Side-Chain Preferences of a Minibinder Directed at RecO

A loop phenylalanine, flanked in sequence by a tyrosine and a proline, was the most distinctive residue of the site examined on RecO, a DNA repair protein from Flavobacteriales. The site also included nonpolar residues from other loops and helices, a short stretch of strand, and a helix bearing glutamates near the end of the chain. A 70-residue minibinder addressed this surface mainly through its second and third helices. All structures were modelled, and every effect on binding described here came from calculation rather than measurement.

Target sequence: MDITTRGFVLSAVKYGDTRLILRIYTQEFGLRSFIVGNAFAKNKSAALYFPLASVEVFFRLKNNSTLVNAKQLSAANYFHTIHVNPVKSTMVMFLAEVMQMVLKEEESNTLLYRYLEENLIRFDEREKNYADFHLWFLMQLTKFLGFFPNIEAMEQDYFDLENGVFTSESVHVEHLTQTQTQLWKALLQLDFREKQSSAFNQSQRRELLHLLMKYYQIHLPNFFQPKSLEVLHEIFS

Starting binder sequence: MEKTEKKIKKLMKKNGQEFLFDYLPKFMKGMRKWEKENGAKKGEKVLKLIIAHLFHKYFFNDEDVKEILS

The two are predicted to dock like this:
């Protein structure tokens, strides 16, 4: 059965001299692996292989096959800045690495796919004040992963990372400091889609990213610090 | 940064990766703009980190990366 679906590239790995294996989060079939033949030919676009590239893939779905040939690969959404702006490129490299660790094979999620598509288009079009994007993206992503912070007691002074709740008691639980909790609240209240100015300075963004990585590590048993975090630290240092 | 870009182009041609010739100038323009705002040492360091973490996985073997980063 011949199928066309949209997707976002999470990784690409060389497969022999002329081929790539792409891992693509597809709209209708979840995370899947594809072989791209003659991947380095002059008529191919490198932009289609980069982290979070928006692609359309044409392939034949075969029973019990986990790796299929991409008969055609083309742009689904054409990004103009993400893969040529080094700050944006580093941010999506990092986000793709996170997504590889948190997404399940062959499990589609229409709402998660729409979240990715709408926000990456918005991010590509955003000309300035986009440094908060990955923080906001990661916080909102936890809704799809099942550990979005419980905001019922958001007025409280402390946040318990392990239980994902705000608390007034500082003595009985390991929690964020009062200063860290205020940053966490600010991130929870941020809507990148509506806010056109930066919400955080460089020091605050560094702290928030550290807290988000810790939060992911606590709630996801197979999550570990992404290797590309080193690049992010350098580009924002 | 020019020396690192020349090494990348040479390796792309050696490896038959000519599809990157249209992309690389655009990316390097972005890197040079960023370098002007942040300093030459940071620019070179960030470029080499992007090569090691992004381009390595996609296009270059370990030996090629070592040559670029040397």
């Amino acid at each position: 059965m011949d199928i066309t679906t949209r997707g976002f590239v999470l990784s690409a790995v060389k497969y022999g001299d002329t081929r790539l294996i792409l891992r693509i989060y597809t709209q209708e079939f979840g995370l899947r692996s594809f072989i791209v033949g003659n991947a380095f030919a002059k008529n191919k676009s490198a932009a289609l292989y980069f982290p979070l590239a928006s692609v359309e893939v044409f392939f034949r779905l075969k029973n019990n096959s986990t790796l299929v040939n991409a008969k055609q690969l083309s742009a689904a959404n054409y990004f103009h800045t993400i893969h040529v702006n080094p700050v944006k490129s580093t941010m999506v490299m990092f986000l793709a690495e996170v997504m590889q660790m948190v997404l399940k094979e062959e499990e589609s999620n229409t709402l998660l796919y729409r979240y990715l598509e709408e926000n990456l288009i918005r991010f590509d079009e955003r000309e300035k004040n986009y440094a908060d994007f990955h923080l906001w993206f990661l916080m909102q992503l936890t809704k799809f992963l099942g550990f979005f912070p419980n905001i019922e007691a958001m007025e409280q002074d402390y946040f318990d990372l392990e239980n994902g709740v705000f608390t007034s008691e500082s003595v009985h639980v390991e929690h964020l400091t009062q200063t860290q909790t205020q940053l966490w609240k600010a991130l929870l209240q941020l809507d990148f889609r509506e806010k056109q100015s930066s919400a955080f300075n460089q020091s605050q963004r560094r702290e928030l990213l550290h807290l988000l990585m810790k939060y992911y590590q606590i709630h996801l048993p197979n999550f570990f610090q992404p290797k590309s975090l080193e690049v992010l630290h350098e580009i924002f240092s | 940064m020019e020396k690192t870009e020349k090494k990348i182009k040479k390796l792309m041609k050696k490896n038959g990766q000519e599809f990157l010739f249209d992309y690389l100038p655009k990316f390097m323009k972005g890197m040079r703009k960023w370098e002007k705002e942040n300093g030459a040492k940071k620019g070179e360091k960030v470029l080499k980190l992007i090569i090691a973490h992004l381009f390595h996985k996609y296009f270059f073997n370990d030996e090629d990366v070592k040559e670029i980063l040397s």

Each mutant was compared with the parent, meaning the best design up to that point. Target residues are marked as RecO's, and all others belong to the binder.

1. Phe55Trp was predicted to be harmless, performing about as well as the starting design, which remained the parent. Phe55, in the third helix, had rested against RecO Phe50, whereas tryptophan only grazed it. Contacts from His53 to RecO Lys227 and from Tyr58 to RecO Pro51 also disappeared without evident cost.

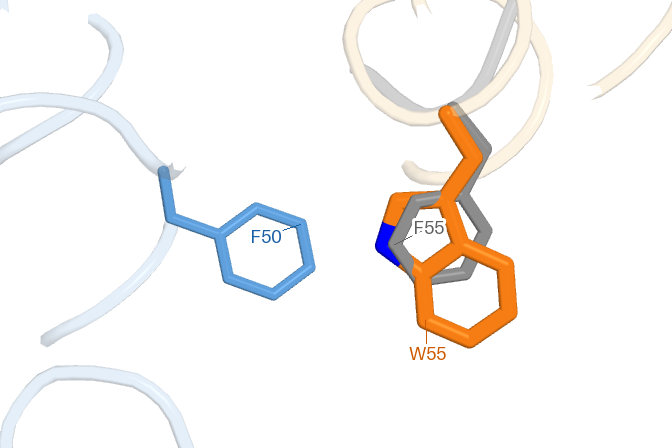
Phe55Trp near RecO Phe50, with the old side chain in gray, the new one in orange and the target in blue. These views use one predicted model apiece and draw its polar contacts as dashes; some don't hold up in repeat predictions, and the text doesn't count them.

2. Trp34Phe with Tyr58Ala outperformed the parent in silico by a wide margin. In the second helix, Phe34 kept the tryptophan's contact with RecO Ile235 and exchanged RecO Pro86 for RecO Val87. In the loop after the third helix, Tyr58 had touched RecO Ala12, Tyr49, Phe50 and Pro51, while alanine reached only RecO Ala12. Elsewhere, Ile50 met RecO Pro86, Lys57 met RecO Val13, and Lys42 formed a hydrogen bond to the backbone of RecO Ile235. Removing bulk may have let the binder settle more closely, although neither change could be credited alone. Both were carried forward in the new parent.

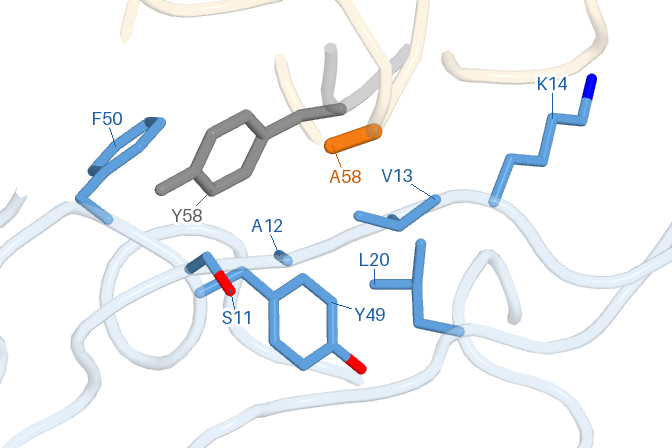
Tyr58Ala among RecO Ala12, Val13, Tyr49 and Phe50.

3. Lys45Tyr and His53Tyr, both in the third helix, were together predicted to diminish binding and were not kept. Tyr45 still lay against RecO Glu234 but, being uncharged, could not preserve the lysine's salt bridge. Tyr53 retained the histidine's contacts with RecO Met93, Lys227 and Val231 and added a hydrogen bond to RecO Glu230. The lost charge pair, along with the separation of Leu54 from RecO Phe50, may have outweighed that gain.

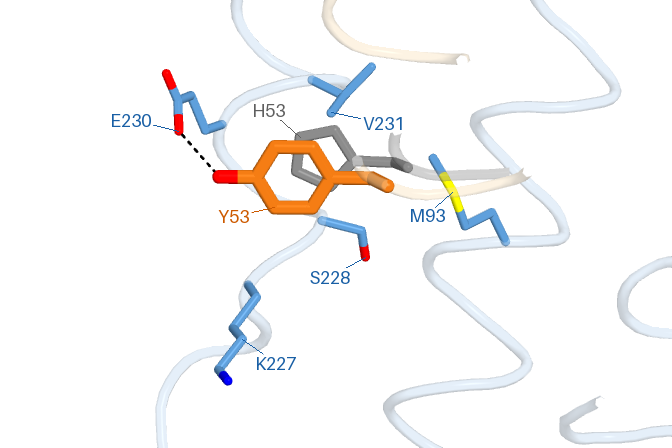
His53Tyr beside RecO Met93, Lys227, Glu230 and Val231.

4. The mutant combining Tyr23Ser and Ala58Gln underperformed severely in silico and was set aside. From the second helix, Tyr23 had spanned RecO Phe50 and Val84 while hydrogen bonding to the backbone of RecO His83. The much shorter serine did none of this, and Lys26 and Phe27 also lost their hold on RecO Val84. Gln58 gained a hydrogen bond to the backbone of RecO Tyr49. Loss of the ring was a likely cause, though renewed bulk at position 58 could have contributed.

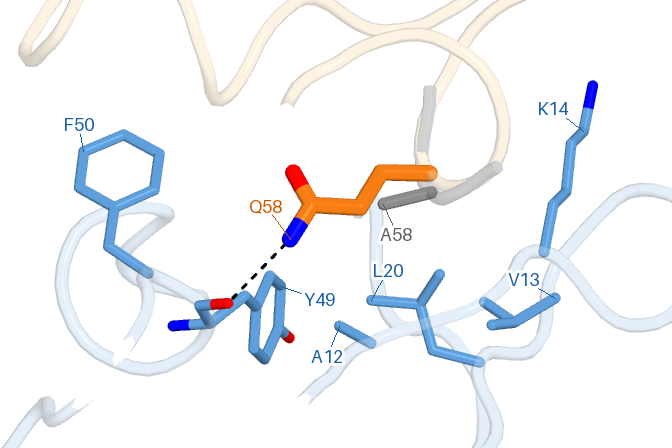
Ala58Gln with RecO Ala12, Lys14, Tyr49 and Phe50.

5. Leu20Glu paired with Phe59Val was predicted to be harmful, so the parent stood. Leu20, in the second helix, had made a nonpolar contact with RecO Ala46, and Phe59, in the loop after the third, had leaned on RecO Phe40 and Tyr49. Valine scarcely reached the target. Glu20 and its neighbours formed backbone hydrogen bonds with RecO Phe40, Lys44 and Ala46, but Tyr23 lost its bond to RecO His83. The new polar contacts apparently did not compensate for the lost hydrophobic ones.

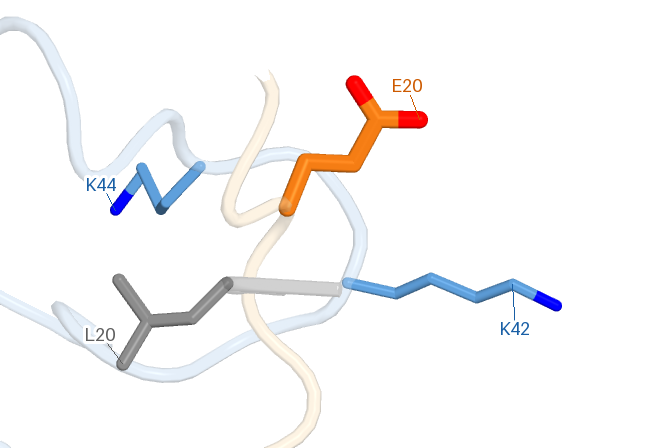
Leu20Glu near RecO Lys42 and Lys44, with the old binder superimposed on the new pose.

6. Phe27Trp with Phe59Ile was predicted to diminish binding greatly and was discarded. Phe27, in the second helix, had covered RecO Val84 and Pro86. Tryptophan kept only the valine, and Ile50 also parted from the proline. Ile59 gave up RecO Phe40 and Tyr49 and merely brushed the surface. An oversized ring at one position and a missing ring at the other could each have spoiled the fit.

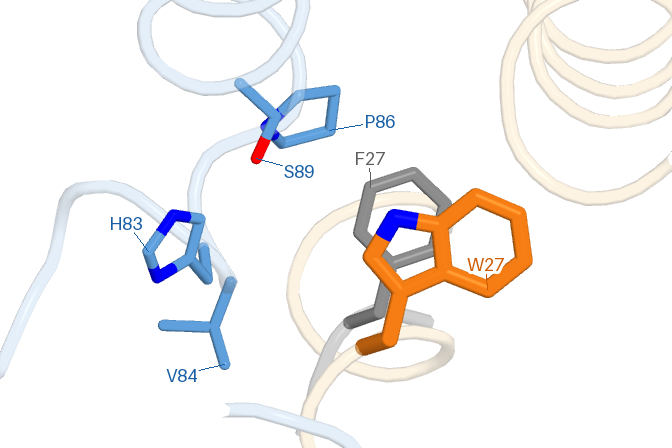
Phe27Trp alongside RecO His83, Val84, Pro86 and Ser89.

7. Phe19Tyr plus Lys45Arg underperformed in silico, leaving the parent in place. Phe19, early in the second helix, had nestled among RecO Phe40, Lys44, Ser45, Ala46 and Tyr49, but tyrosine held only RecO Phe40 and Ala46. Arg45 stayed against RecO Glu234 yet formed no salt bridge, despite its positive charge. Both seemingly conservative changes thus removed interactions, and this mutant alone could not separate their effects.

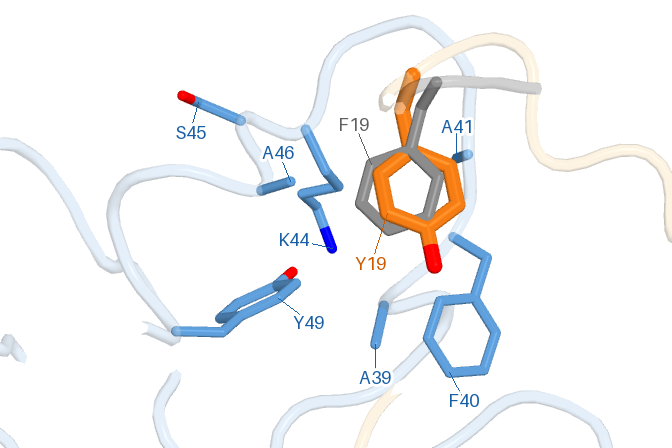
Phe19Tyr amid RecO Phe40, Lys44, Ser45, Ala46 and Tyr49.

8. On its own, Phe59Trp was predicted to be harmful and was not retained. The larger ring lay against RecO Ala46 and Phe50 instead of RecO Phe40 and Tyr49. Although Glu18 and Tyr23 gained contacts, Phe27 left RecO Val84 and Lys57 left RecO Val13. Position 59 therefore seemed to depend on the size and shape of phenylalanine as well as its aromatic character.

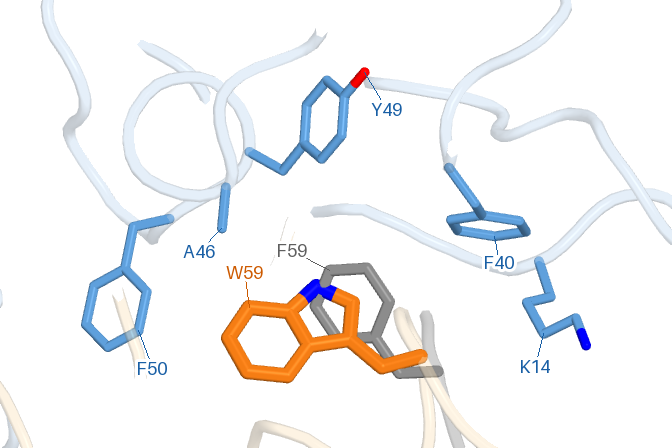
Phe59Trp with RecO Phe40, Ala46, Tyr49 and Phe50.

9. The single change Phe27Tyr underperformed the parent in silico and was dropped. Tyrosine preserved the contacts with RecO Val84 and Pro86, reached RecO His83 and hydrogen bonded to RecO Ser89, while Ile50 lost RecO Pro86. A hydroxyl must shed water to enter an interface, and the new bond may not have repaid both that cost and the disturbed packing.

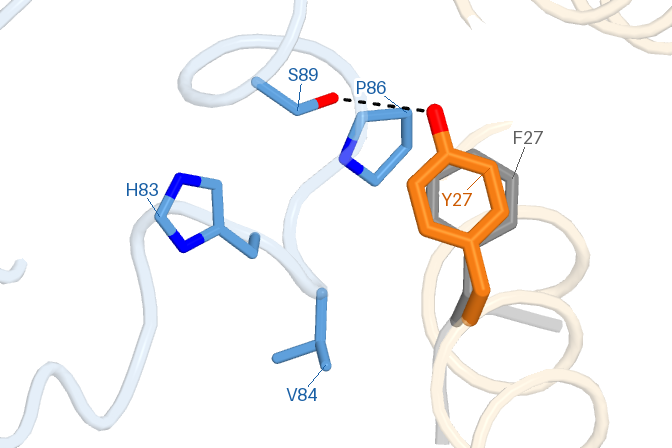
Phe27Tyr next to RecO His83, Val84, Pro86 and Ser89.

10. Lys26Ile together with Phe55Trp was predicted to diminish binding, and neither was adopted. Ile26, in the second helix, touched RecO Val84 as lysine had, while Trp55 again only skimmed RecO Phe50. Lys42 lost its hydrogen bond to RecO Ile235. The earlier tolerance of Phe55Trp cast suspicion on isoleucine, but that result came from a different parent, and the contacts offered no clear explanation.

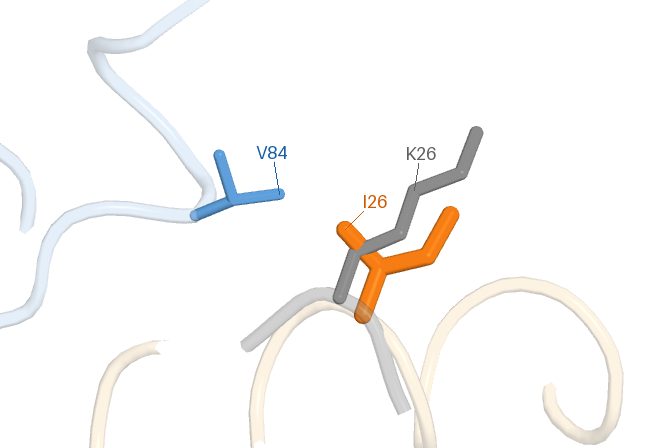
Lys26Ile beside RecO Val84.

11. Combining Lys26Arg with Phe55Asn was predicted to be harmful, and the parent was kept. Arginine made only marginal contact with RecO Val84, and asparagine left RecO Phe50 without finding another stable partner. Reduced nonpolar contact at either position, or asparagine's modest tendency to form helices, could have been responsible.

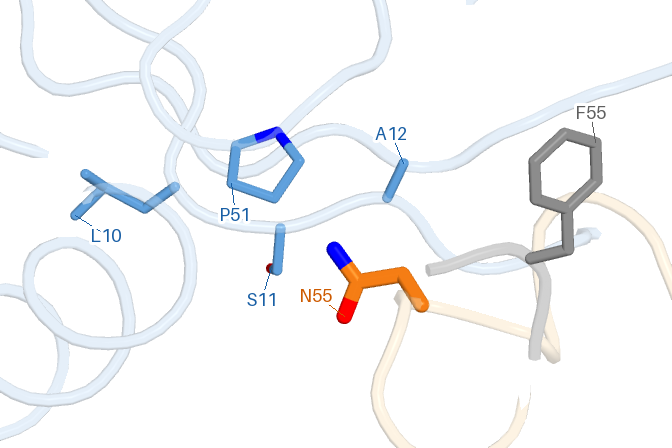
Phe55Asn near RecO Leu10, Ser11, Ala12 and Pro51, with the old binder superimposed on the new pose.

12. Leu49Tyr with Phe55Ile underperformed heavily in silico and went no further. In the third helix, the new tyrosine kept the leucine's contacts with RecO Glu230, Val231 and Glu234 and added a hydrogen bond to RecO Glu230. Ile55 had no lasting contact with the target, and Leu54 also withdrew from RecO Phe50. Uncovering that ring may have been costly, although a poor fit of the bulkier tyrosine could not be excluded.

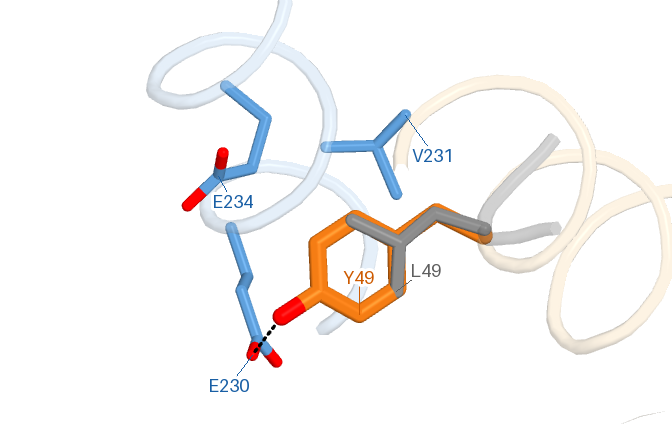
Leu49Tyr with RecO Glu230, Val231 and Glu234.

13. Phe19Tyr alone was predicted to diminish binding and was not carried forward. As in mutant 7, the ring lost RecO Lys44, Ser45 and Tyr49, and Phe59 lost RecO Phe40. The added hydroxyl was thus sufficient to cause those losses without Lys45Arg, suggesting a snug niche better suited to an unsubstituted ring.

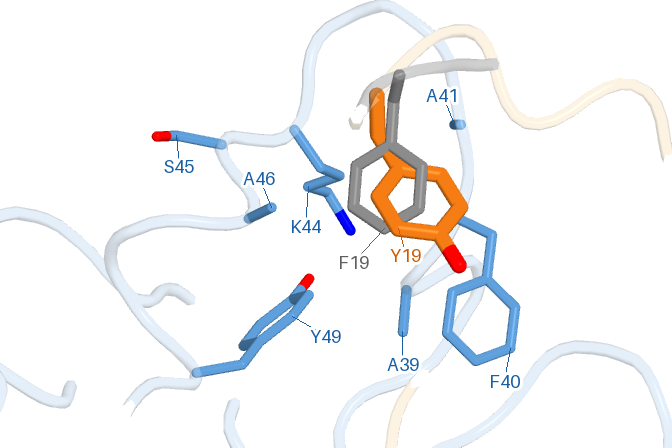
Phe19Tyr with RecO Phe40, Lys44, Ser45, Ala46 and Tyr49.

14. Tyr23Trp was predicted to boost binding, and this mutant became the parent. Tryptophan, whose ring nitrogen can donate a hydrogen bond, preserved both the contact with RecO Phe50 and the bond to the backbone of RecO His83, though it left RecO Val84. Elsewhere, His53 gained a hydrogen bond to RecO Glu230, and Phe55 lost RecO Phe50. The broader ring may have covered the target's phenylalanine more effectively, but the contacts alone did not establish this.

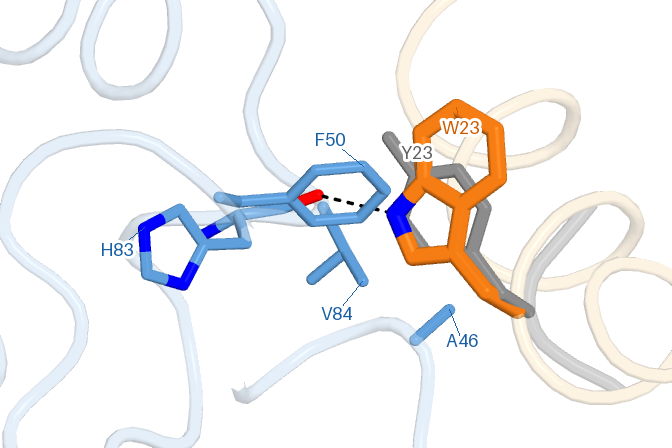
Tyr23Trp among RecO Ala46, Phe50, His83 and Val84.

15. Lys26Asn was predicted to be harmless but offered no advantage, so the parent was unchanged. Asparagine maintained the contact with RecO Val84, and Phe55 returned to RecO Phe50. A positive charge at position 26 therefore appeared dispensable.

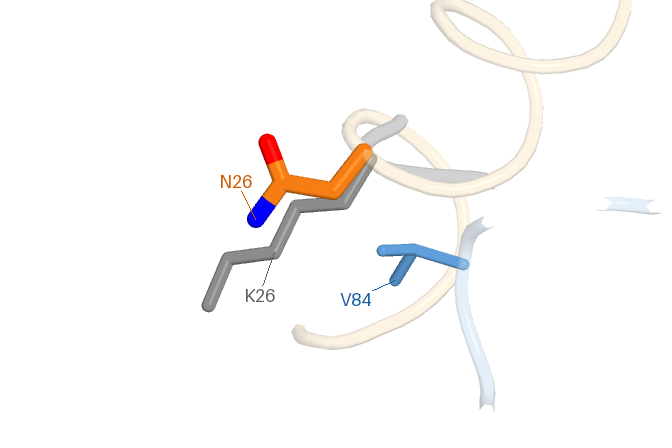
Lys26Asn next to RecO Val84.

The best design overall was mutant 14, which carried Tyr23Trp, Trp34Phe and Tyr58Ala. It far outperformed the starting design in silico, and its interface was predicted with confidence.

Final binder sequence: MEKTEKKIKKLMKKNGQEFLFDWLPKFMKGMRKFEKENGAKKGEKVLKLIIAHLFHKAFFNDEDVKEILS

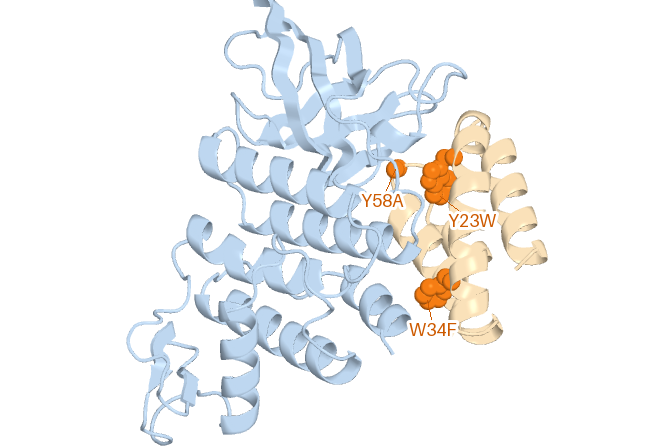
The final complex, with RecO in pale blue, the binder in pale orange, and Trp23, Phe34 and Ala58 as orange spheres.

Taken together, the predictions favored a largely hydrophobic interface built from closely fitted aromatic rings. Position 23 did best with tryptophan, a large ring able to cover RecO Phe50 and hydrogen bond to the backbone of RecO His83. Phenylalanine was preferred at positions 19 and 59, against RecO Phe40 and Tyr49, and at position 27, against RecO Val84 and Pro86. The smaller Phe34 and Ala58 were favored as a pair. Along RecO's terminal helix, the best design retained Leu49, His53 and the salt bridge from Lys45 to RecO Glu234, although these positions were varied only in combination with others.

The predictions disfavored adding a hydroxyl at position 19 or 27 and enlarging the ring at position 59. Mutants that removed a ring at position 23, 55 or 59 also fared poorly, always alongside another change. New hydrogen bonds repeatedly failed to rescue mutants that had lost nonpolar packing, so the models favored preserving the fit of the rings before adding polar contacts.